# Reshaping a minibinder against a DUF3024 protein

Our target was the DUF3024 domain-containing protein from Flavilitoribacter nigricans.

Target sequence: MLEKVAQIFKLQHRNQHLYVMEEKQALAKARYYAMEYVEENRPPLHLRDKVDLGFSLDNRELRIFEIRPVYNDPEIKIESDVARAKYIKSRDIWKVYWKRANGNWEPYRPGGDSEVDDITEFFSLLDEDKYGAFWG

Starting binder: MTRAEAAEAVRTRPIYKYFFRRYFGYEEPDDDLAGAYAGDPAAYARILAEARRRNPERFDPKDALEEELDEAY

A model of the two together, with the target as the first chain:
Amino acid sequence: MLEKVAQIFKLQHRNQHLYVMEEKQALAKARYYAMEYVEENRPPLHLRDKVDLGFSLDNRELRIFEIRPVYNDPEIKIESDVARAKYIKSRDIWKVYWKRANGNWEPYRPGGDSEVDDITEFFSLLDEDKYGAFWG
Amino acid sequence: MTRAEAAEAVRTRPIYKYFFRRYFGYEEPDDDLAGAYAGDPAAYARILAEARRRNPERFDPKDALEEELDEAY
């Protein structure tokens, strides 16, 4: 009786530890590949004051965005979101979104499914841009 | 990045085409525009000289990007 209860608690603790490890690995990988993606794809240096590429990774959400000055004030920069990937901790997957012209986020379903198992698949979708959802 | 590399990237890579259009509008990426994208000073100077000839009273490099800054997605 007590041995089974102790075993159940031990398994539950191990599972929570595995989720934390998986999440830390997934976010670290996402940060690495996002940094690489931006560095490889941002516009040439002489154009960056007018338009640039950036990312943020906060609260298990990776955002890819264009950086540009606000209308009428070149000293103020804004982020114009292009793509988003949200990490789903319980399933160790990413859900992919694109931003419609009306400003709403929509699940990106090129084959009917908006999920990718590995963040590198997200960047492959951005590179391919089969339907012009990200880069037009 | 060379002019040839820029022209190829703009033709084949959606993200490079996107940034090219954000900077130059929907112009075709001819040799001078590809060179300007790549940072070739001579190509950029030729583009600015042509823009100045067409609109001498209203020349402002910032005007070339105004439509791009106002576009919605």
């Amino acid at each position: 009786m007590l041995e089974k209860v102790a075993q159940i608690f031990k398994l539950q603790h191990r599972n929570q530890h595995l989720y934390v490890m998986e999440e830390k690995q997934a976010l670290a990988k996402a940060r690495y590949y996002a940094m690489e993606y931006v560095e490889e794809n941002r516009p040439p240096l002489h154009l960056r004051d007018k338009v640039d590429l950036g990312f943020s990774l906060d609260n298990r959400e990776l955002r890819i965005f264009e950086i540009r000055p606000v209308y009428n004030d070149p000293e103020i920069k804004i982020e114009s979101d292009v793509a988003r990937a949200k990490y789903i901790k319980s399933r160790d997957i990413w859900k992919v979104y694109w931003k419609r012209a009306n400003g709403n986020w929509e699940p990106y379903r090129p084959g009917g499914d908006s999920e990718v198992d590995d963040i590198t698949e997200f960047f492959s979708l951005l590179d391919e841009d089969k339907y012009g959802a990200f880069w037009g | 990045m060379t002019r040839a590399e820029a022209a190829e990237a703009v033709r084949t890579r959606p993200i490079y085409k996107y940034f090219f259009r954000r900077y130059f509008g929907y112009e075709e990426p001819d040799d001078d525009l590809a060179g300007a994208y790549a940072g070739d000073p001579a190509a950029y100077a030729r583009i600015l000289a042509e823009a100045r000839r067409r609109n001498p009273e209203r020349f402002d490099p910032k005007d070339a990007l105004e439509e791009e800054l106002d576009e919605a997605y």

Every structure and binding outcome here was predicted by computation, with no experimental measurement behind it.

## 1. Y16->F + E28->Y + D70->E

We begin with binder Y16, in helix 2, which hydrogen-bonded to the backbone of target E40. Binder E28, in a loop, and D70, in helix 5, had no lasting target contact. Together, the substitutions shifted predicted binding strongly in the favorable direction, and this candidate became the current lead.

F16 only grazed target E40 and N41, and the other new residues stayed clear. Elsewhere, binder F20 gained packing against target P44 and L47, and binder Y37 against P43, while some contacts faded. The interface may have resettled, but we cannot credit any single substitution.

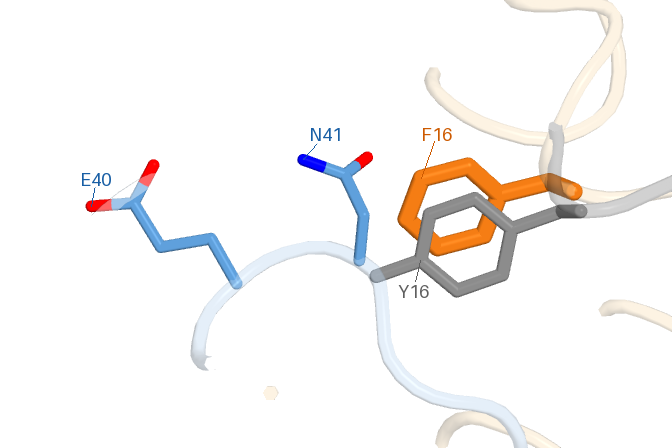
Y16->F beside target E40 and N41, with the old side chain gray, the new one orange and target residues blue. In every panel, a dashed line is a polar contact in that particular model; the description keeps to bonds found in a majority of the models.

## 2. F19->I

Binder F19, also in helix 2, lay against target P43, V51, D52 and L53. The F19->I variant showed greatly reduced predicted binding. Isoleucine kept P43 and V51 but lost D52 and L53, so a short, branched side chain probably could not fill the ring's space.

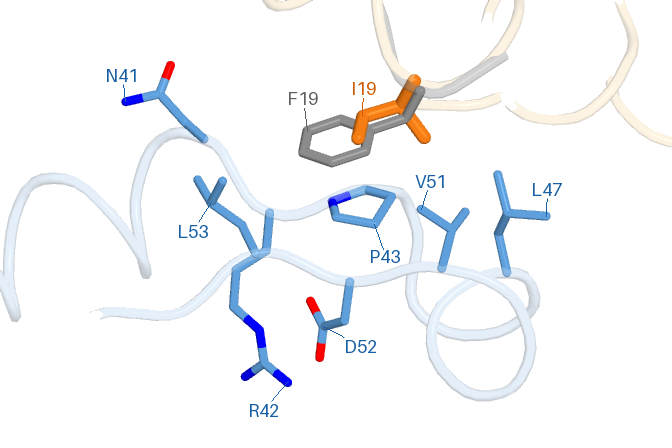
F19->I among target P43, V51, D52 and L53.

## 3. A9->L

Binder A9 sat in helix 1, with no steady hold on the target. Following A9->L, the binder was predicted to bind more strongly, and this became the current lead.

Leucine made no steady contact either. However, binder I15 gained packing against target L53, F16 against N41 and R22 against E66, while binder R13 lost its hydrogen bond to target N41. The effect looked indirect, perhaps through better packing within the binder.

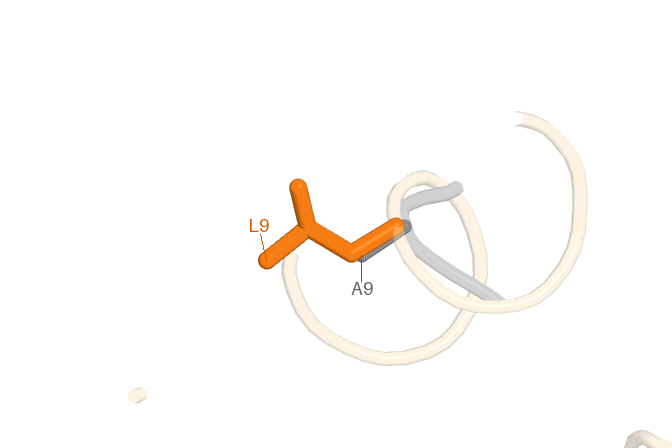
A9->L, with no target residue near enough to draw.

## 4. I15->S + Y18->L + F24->I

Now consider more of helix 2. Binder I15 nestled against target Y37, N41, L53 and W135. Binder Y18 hydrogen-bonded to target E66 and touched W135, while binder F24 met target L47. Set against the current lead, this variant was a far weaker binder in the prediction.

No reliable complex emerged. Losing so much nonpolar surface could explain that, though the substitutions cannot be separated.

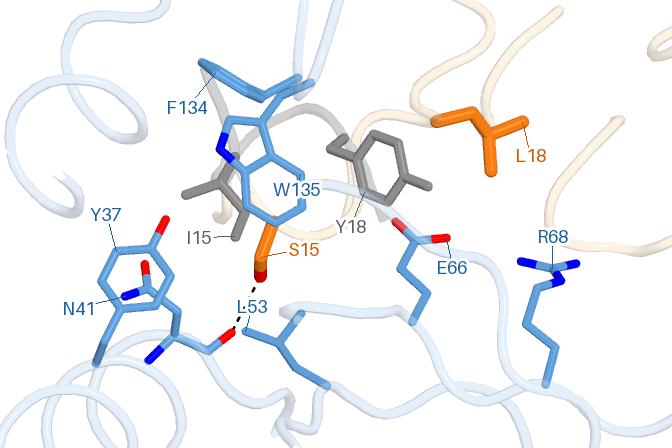
I15->S and Y18->L near target Y37, N41, L53, E66 and W135.

## 5. F16->I

Binder F16 rested against target N41. When placed in the current lead, F16->I shifted computed binding sharply for the worse. Isoleucine found no steady contact, and binder R13 traded its salt bridge with target D127 for a hydrogen bond to N41. A large, flat ring may help seat this end of the helix.

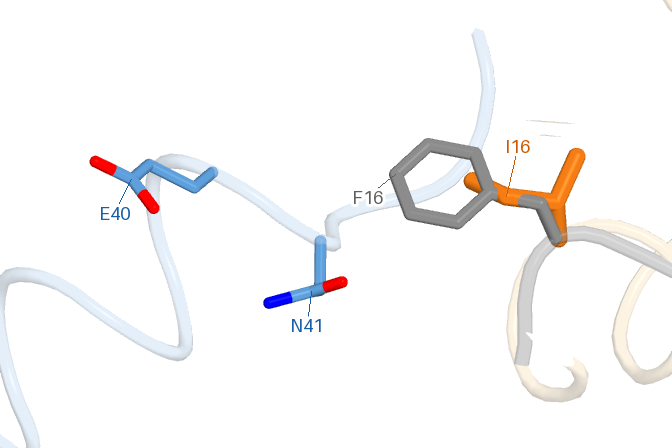
F16->I beside target E40 and N41.

## 6. F16->H + F20->A + Y23->F

Along helix 2, binder F16 touched target N41, F20 covered P44 and L47, and Y23 met L47 and K50. The combined variant showed much poorer predicted binding.

Histidine still reached N41, but alanine lost its contacts and F23 kept only K50. Binder F24 also left target L47. Uncovering that leucine was plausibly costly, although no substitution was isolated.

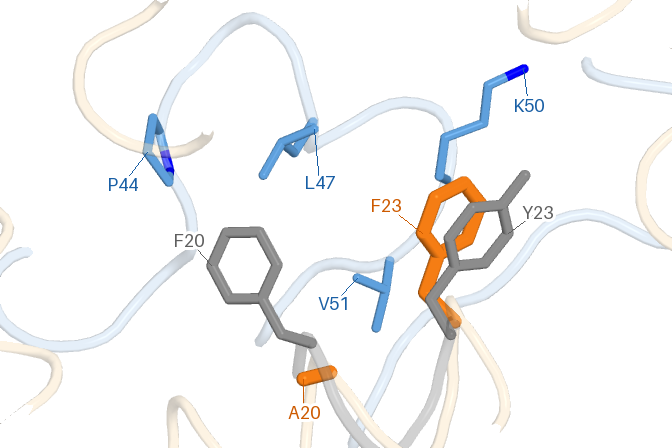
Y23->F and F20->A near target P44, L47, K50 and V51.

## 7. P14->Y

Binder P14, at the start of helix 2, leaned on target D129. Following P14->Y, the binder was expected to bind far more weakly, and the prediction gave no trustworthy placement. Proline is compact and fixes the backbone, so tyrosine may have crowded the interface or loosened the helix's first turn.

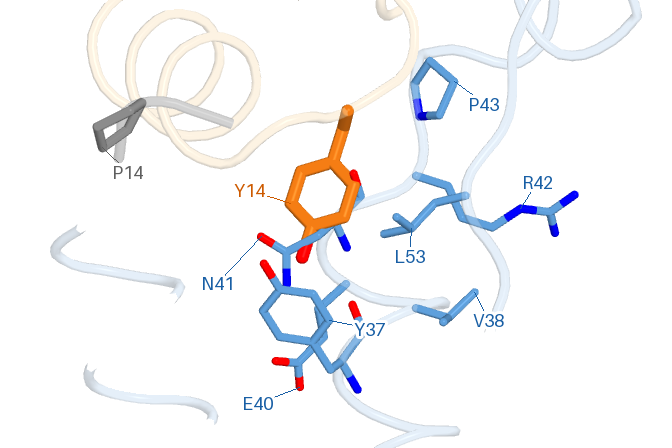
P14->Y laid onto the earlier design's pose, near target Y37, E40, N41 and L53.

## 8. F24->L

We return to binder F24 and its contact with target L47. The F24->L variant was predicted to be roughly equivalent to the current lead, which stayed in place. Leucine no longer held L47, suggesting that this contact was dispensable while binder F20 and Y23 still covered it.

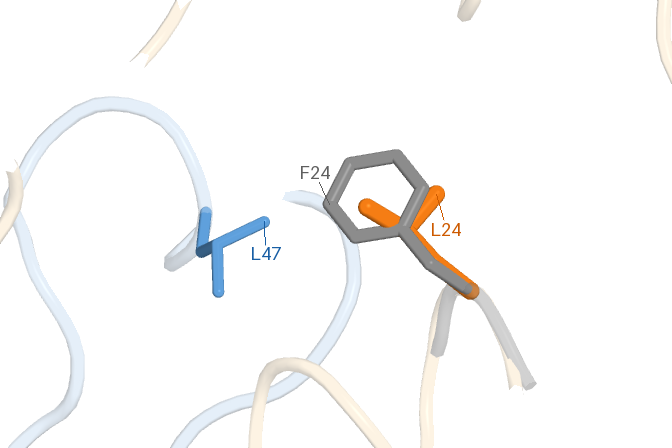
F24->L beside target L47.

## 9. R13->M

Binder R13, in the loop before helix 2, packed against target D127 and formed a salt bridge with it. R13->M shifted predicted binding unfavorably. Methionine preserved the packing but had no charge to offer the aspartate, which probably contributed to the decline.

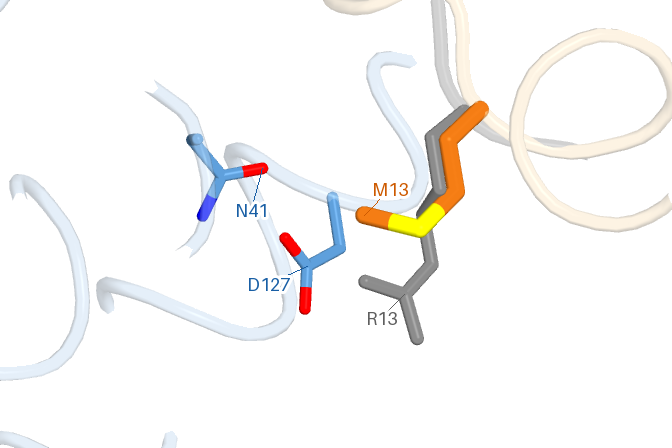
R13->M near target N41 and D127.

## 10. R22->Y

Binder R22, in helix 2, formed a salt bridge with target E66 while sitting near the like-charged target R68. The R22->Y variant showed reduced binding in the model.

Tyrosine touched V51 and R68 and hydrogen-bonded to the latter, but binder I15 and F19 each lost packing. Apparently, the new contacts and the relief of repulsion did not repay these losses and the missing salt bridge.

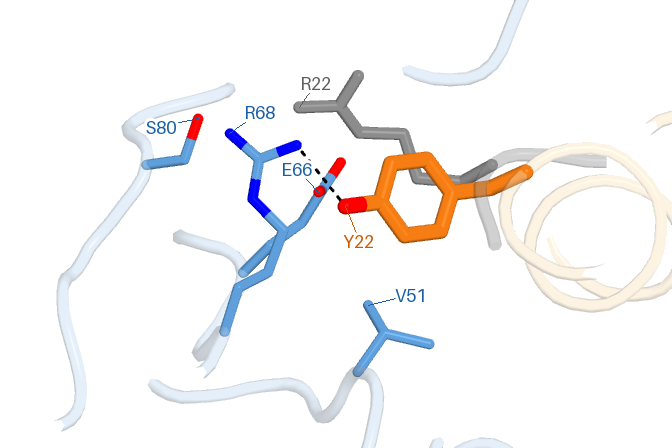
R22->Y among target V51, E66, R68 and S80.

## 11. R13->Q + R21->F + A36->I

Here binder R13 paired with target D127, and R21, in helix 2, hydrogen-bonded to the backbone of target W135. Binder A36, in helix 3, just brushed target P44. Following these substitutions, the binder was predicted to bind much more weakly.

Isoleucine settled against P44, but glutamine touched D127 without a salt bridge, and F21 made no steady contact. The lost polar interactions probably outweighed the added packing.

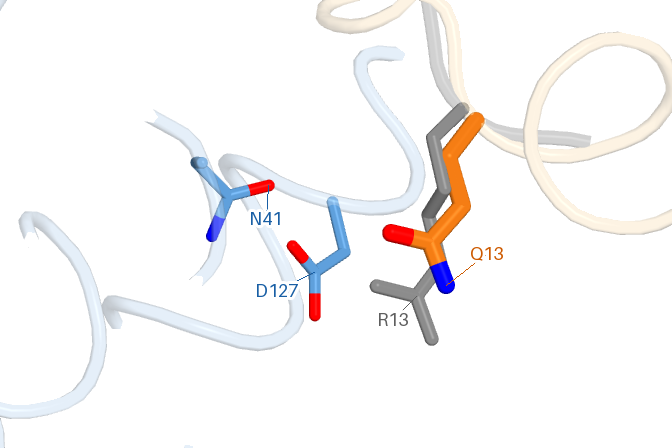
R13->Q near target N41 and D127.

## 12. Y18->F + F20->V + Y37->L

Binder Y18 hydrogen-bonded to target E66, binder F20 covered target P44 and L47, and binder Y37, in helix 3, lay against target P43 and P44. Beside the current lead, this variant was a far weaker predicted binder.

F18 touched E66 and W135 but lacked the hydroxyl for hydrogen bonding. Neither V20 nor L37 held the target. Aromatic rings pack well against proline, so removing both from around P44 may have hurt, though the blame cannot be divided.

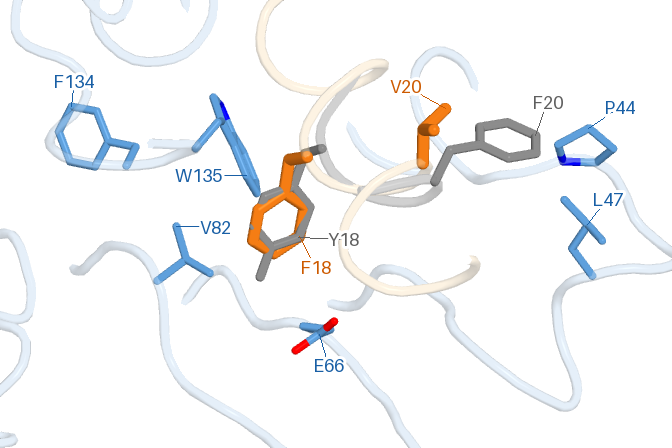
Y18->F and F20->V near target P44, L47, E66 and W135.

## 13. R13->Y + I15->V + A36->V

Recall that binder R13 paired with target D127, I15 fitted among target Y37, N41, L53 and W135, and A36 skimmed P44. Placed in the current lead, these substitutions moved computed binding steeply downward.

V36 packed against P44, but Y13 touched D127 without pairing charges, and V15 lost target Y37 and L53. The missing charge and the looser fit may both have contributed.

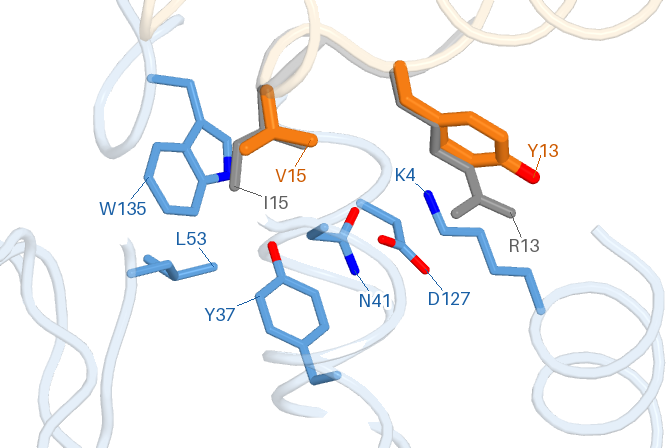
I15->V and R13->Y near target Y37, N41, L53, D127 and W135.

## 14. P14->Y + F19->V + Y23->N

Binder P14 met target D129, F19 spanned P43 and V51 through L53, and Y23 touched L47 and K50. This variant showed severely reduced predicted binding, with no dependable bound arrangement. P14->Y alone had done the same, so we learned little about its companions.

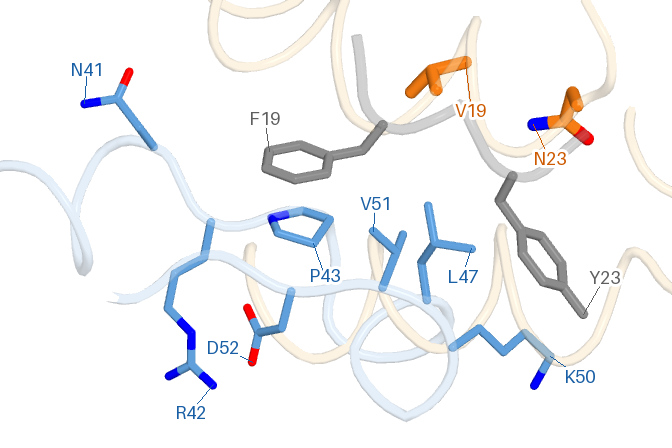
F19->V and Y23->N laid onto the earlier design's pose, near target P43, L47, K50 and V51.

## 15. F19->N

Again, binder F19 bridged target P43 and the strand around L53. Following F19->N, the binder was expected to bind more weakly.

Asparagine kept P43 and hydrogen-bonded to the backbone of target N41, but lost V51, D52 and L53. That bond may explain why the decline was milder than with isoleucine, though neither matched the ring.

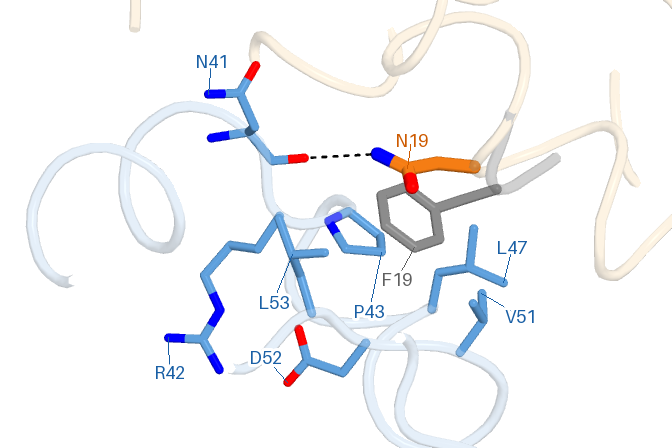
F19->N among target N41, P43, V51 and L53.

## 16. F16->Y

Binder F16 packed against target N41, and this substitution restored the original tyrosine. The F16->Y variant was modelled as about equal to the current lead, which was retained.

Tyrosine kept the packing and hydrogen-bonded to N41 and the E40 backbone. The ring therefore seemed to matter more than the hydroxyl, casting doubt on Y16->F as the source of the first candidate's gain.

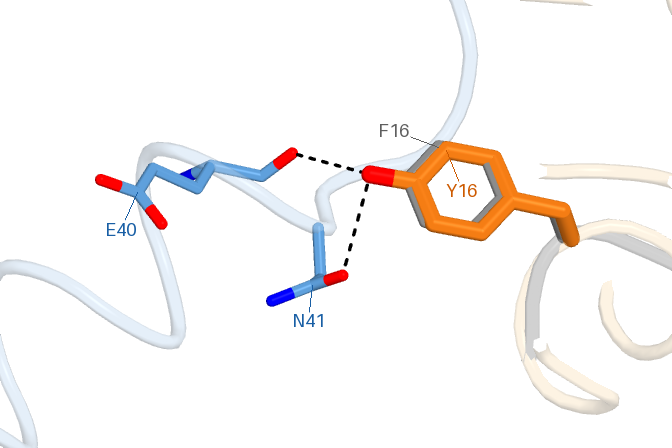
F16->Y beside target E40 and N41.

## 17. P14->R

Binder P14 sat against the acidic target D129. P14->R shifted predicted binding heavily for the worse, leaving no credible docked structure. Arginine could in principle pair with aspartate, yet it fared like tyrosine, which suggests a need for proline's small size or rigid backbone.

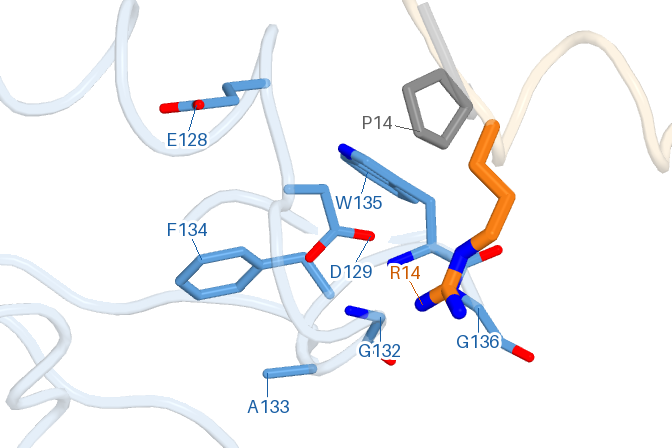
P14->R near target E128, D129, F134 and W135.

## 18. F16->W + F20->V + F24->Y

Binder F16 touched target N41, F20 covered P44 and L47, and F24 met L47. This variant showed essentially unchanged predicted binding and did not replace the current lead.

Tryptophan hydrogen-bonded to N41, valine kept P44, and tyrosine kept L47. Binder P14 and A36 also gained packing, against target E128 and P44 respectively. So a ring at position 20 was not essential here, perhaps because its neighbors compensated.

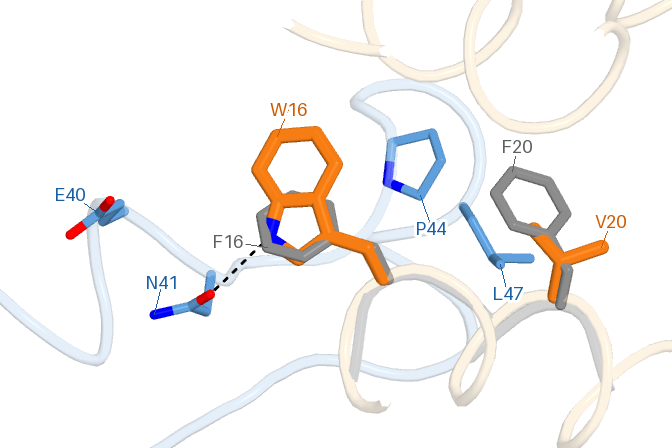
F20->V and F16->W near target E40, N41, P44 and L47.

## What this target wants

The best design was candidate 3, carrying A9->L + Y16->F + E28->Y + D70->E. Its interface was confidently modelled, and its predicted binding far exceeded that of the starting design.

Final binder: MTRAEAAELVRTRPIFKYFFRRYFGYEYPDDDLAGAYAGDPAAYARILAEARRRNPERFDPKDALEEELEEAY

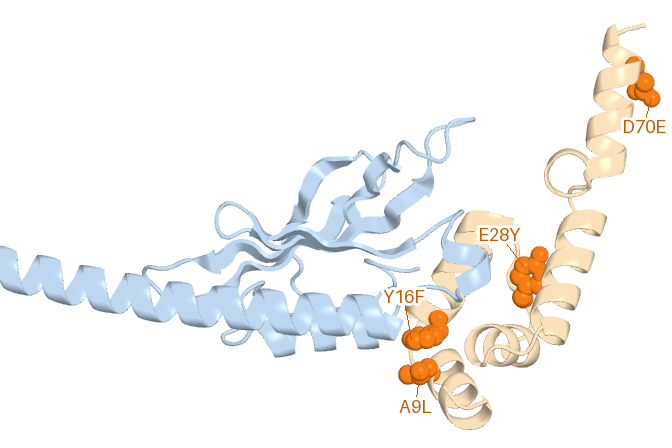
The final complex, with the target pale blue, the binder pale orange and the changed side chains as orange spheres.

Binder helix 2 carried most of the interface. The predictions favored proline at 14, phenylalanine at 19 reaching from target P43 to L53, and a large aromatic at 16 beside target N41. They also favored arginines at binder positions 13 and 22, paired with target D127 and E66.

Binder I15, Y18, R21, Y23 and Y37 looked worth keeping for their nonpolar packing and hydrogen bonds, although they were only replaced in combinations. Position 24 tolerated leucine, and position 20 accepted valine in one setting. Away from the target, leucine at 9 was favored, while the separate roles of Y28 and E70 remained unresolved.

Above all, the predictions argued against bulky replacements for binder P14, isoleucine at 16 or 19, and giving up either salt bridge. New hydrogen bonds did not make up for lost packing or charge pairing.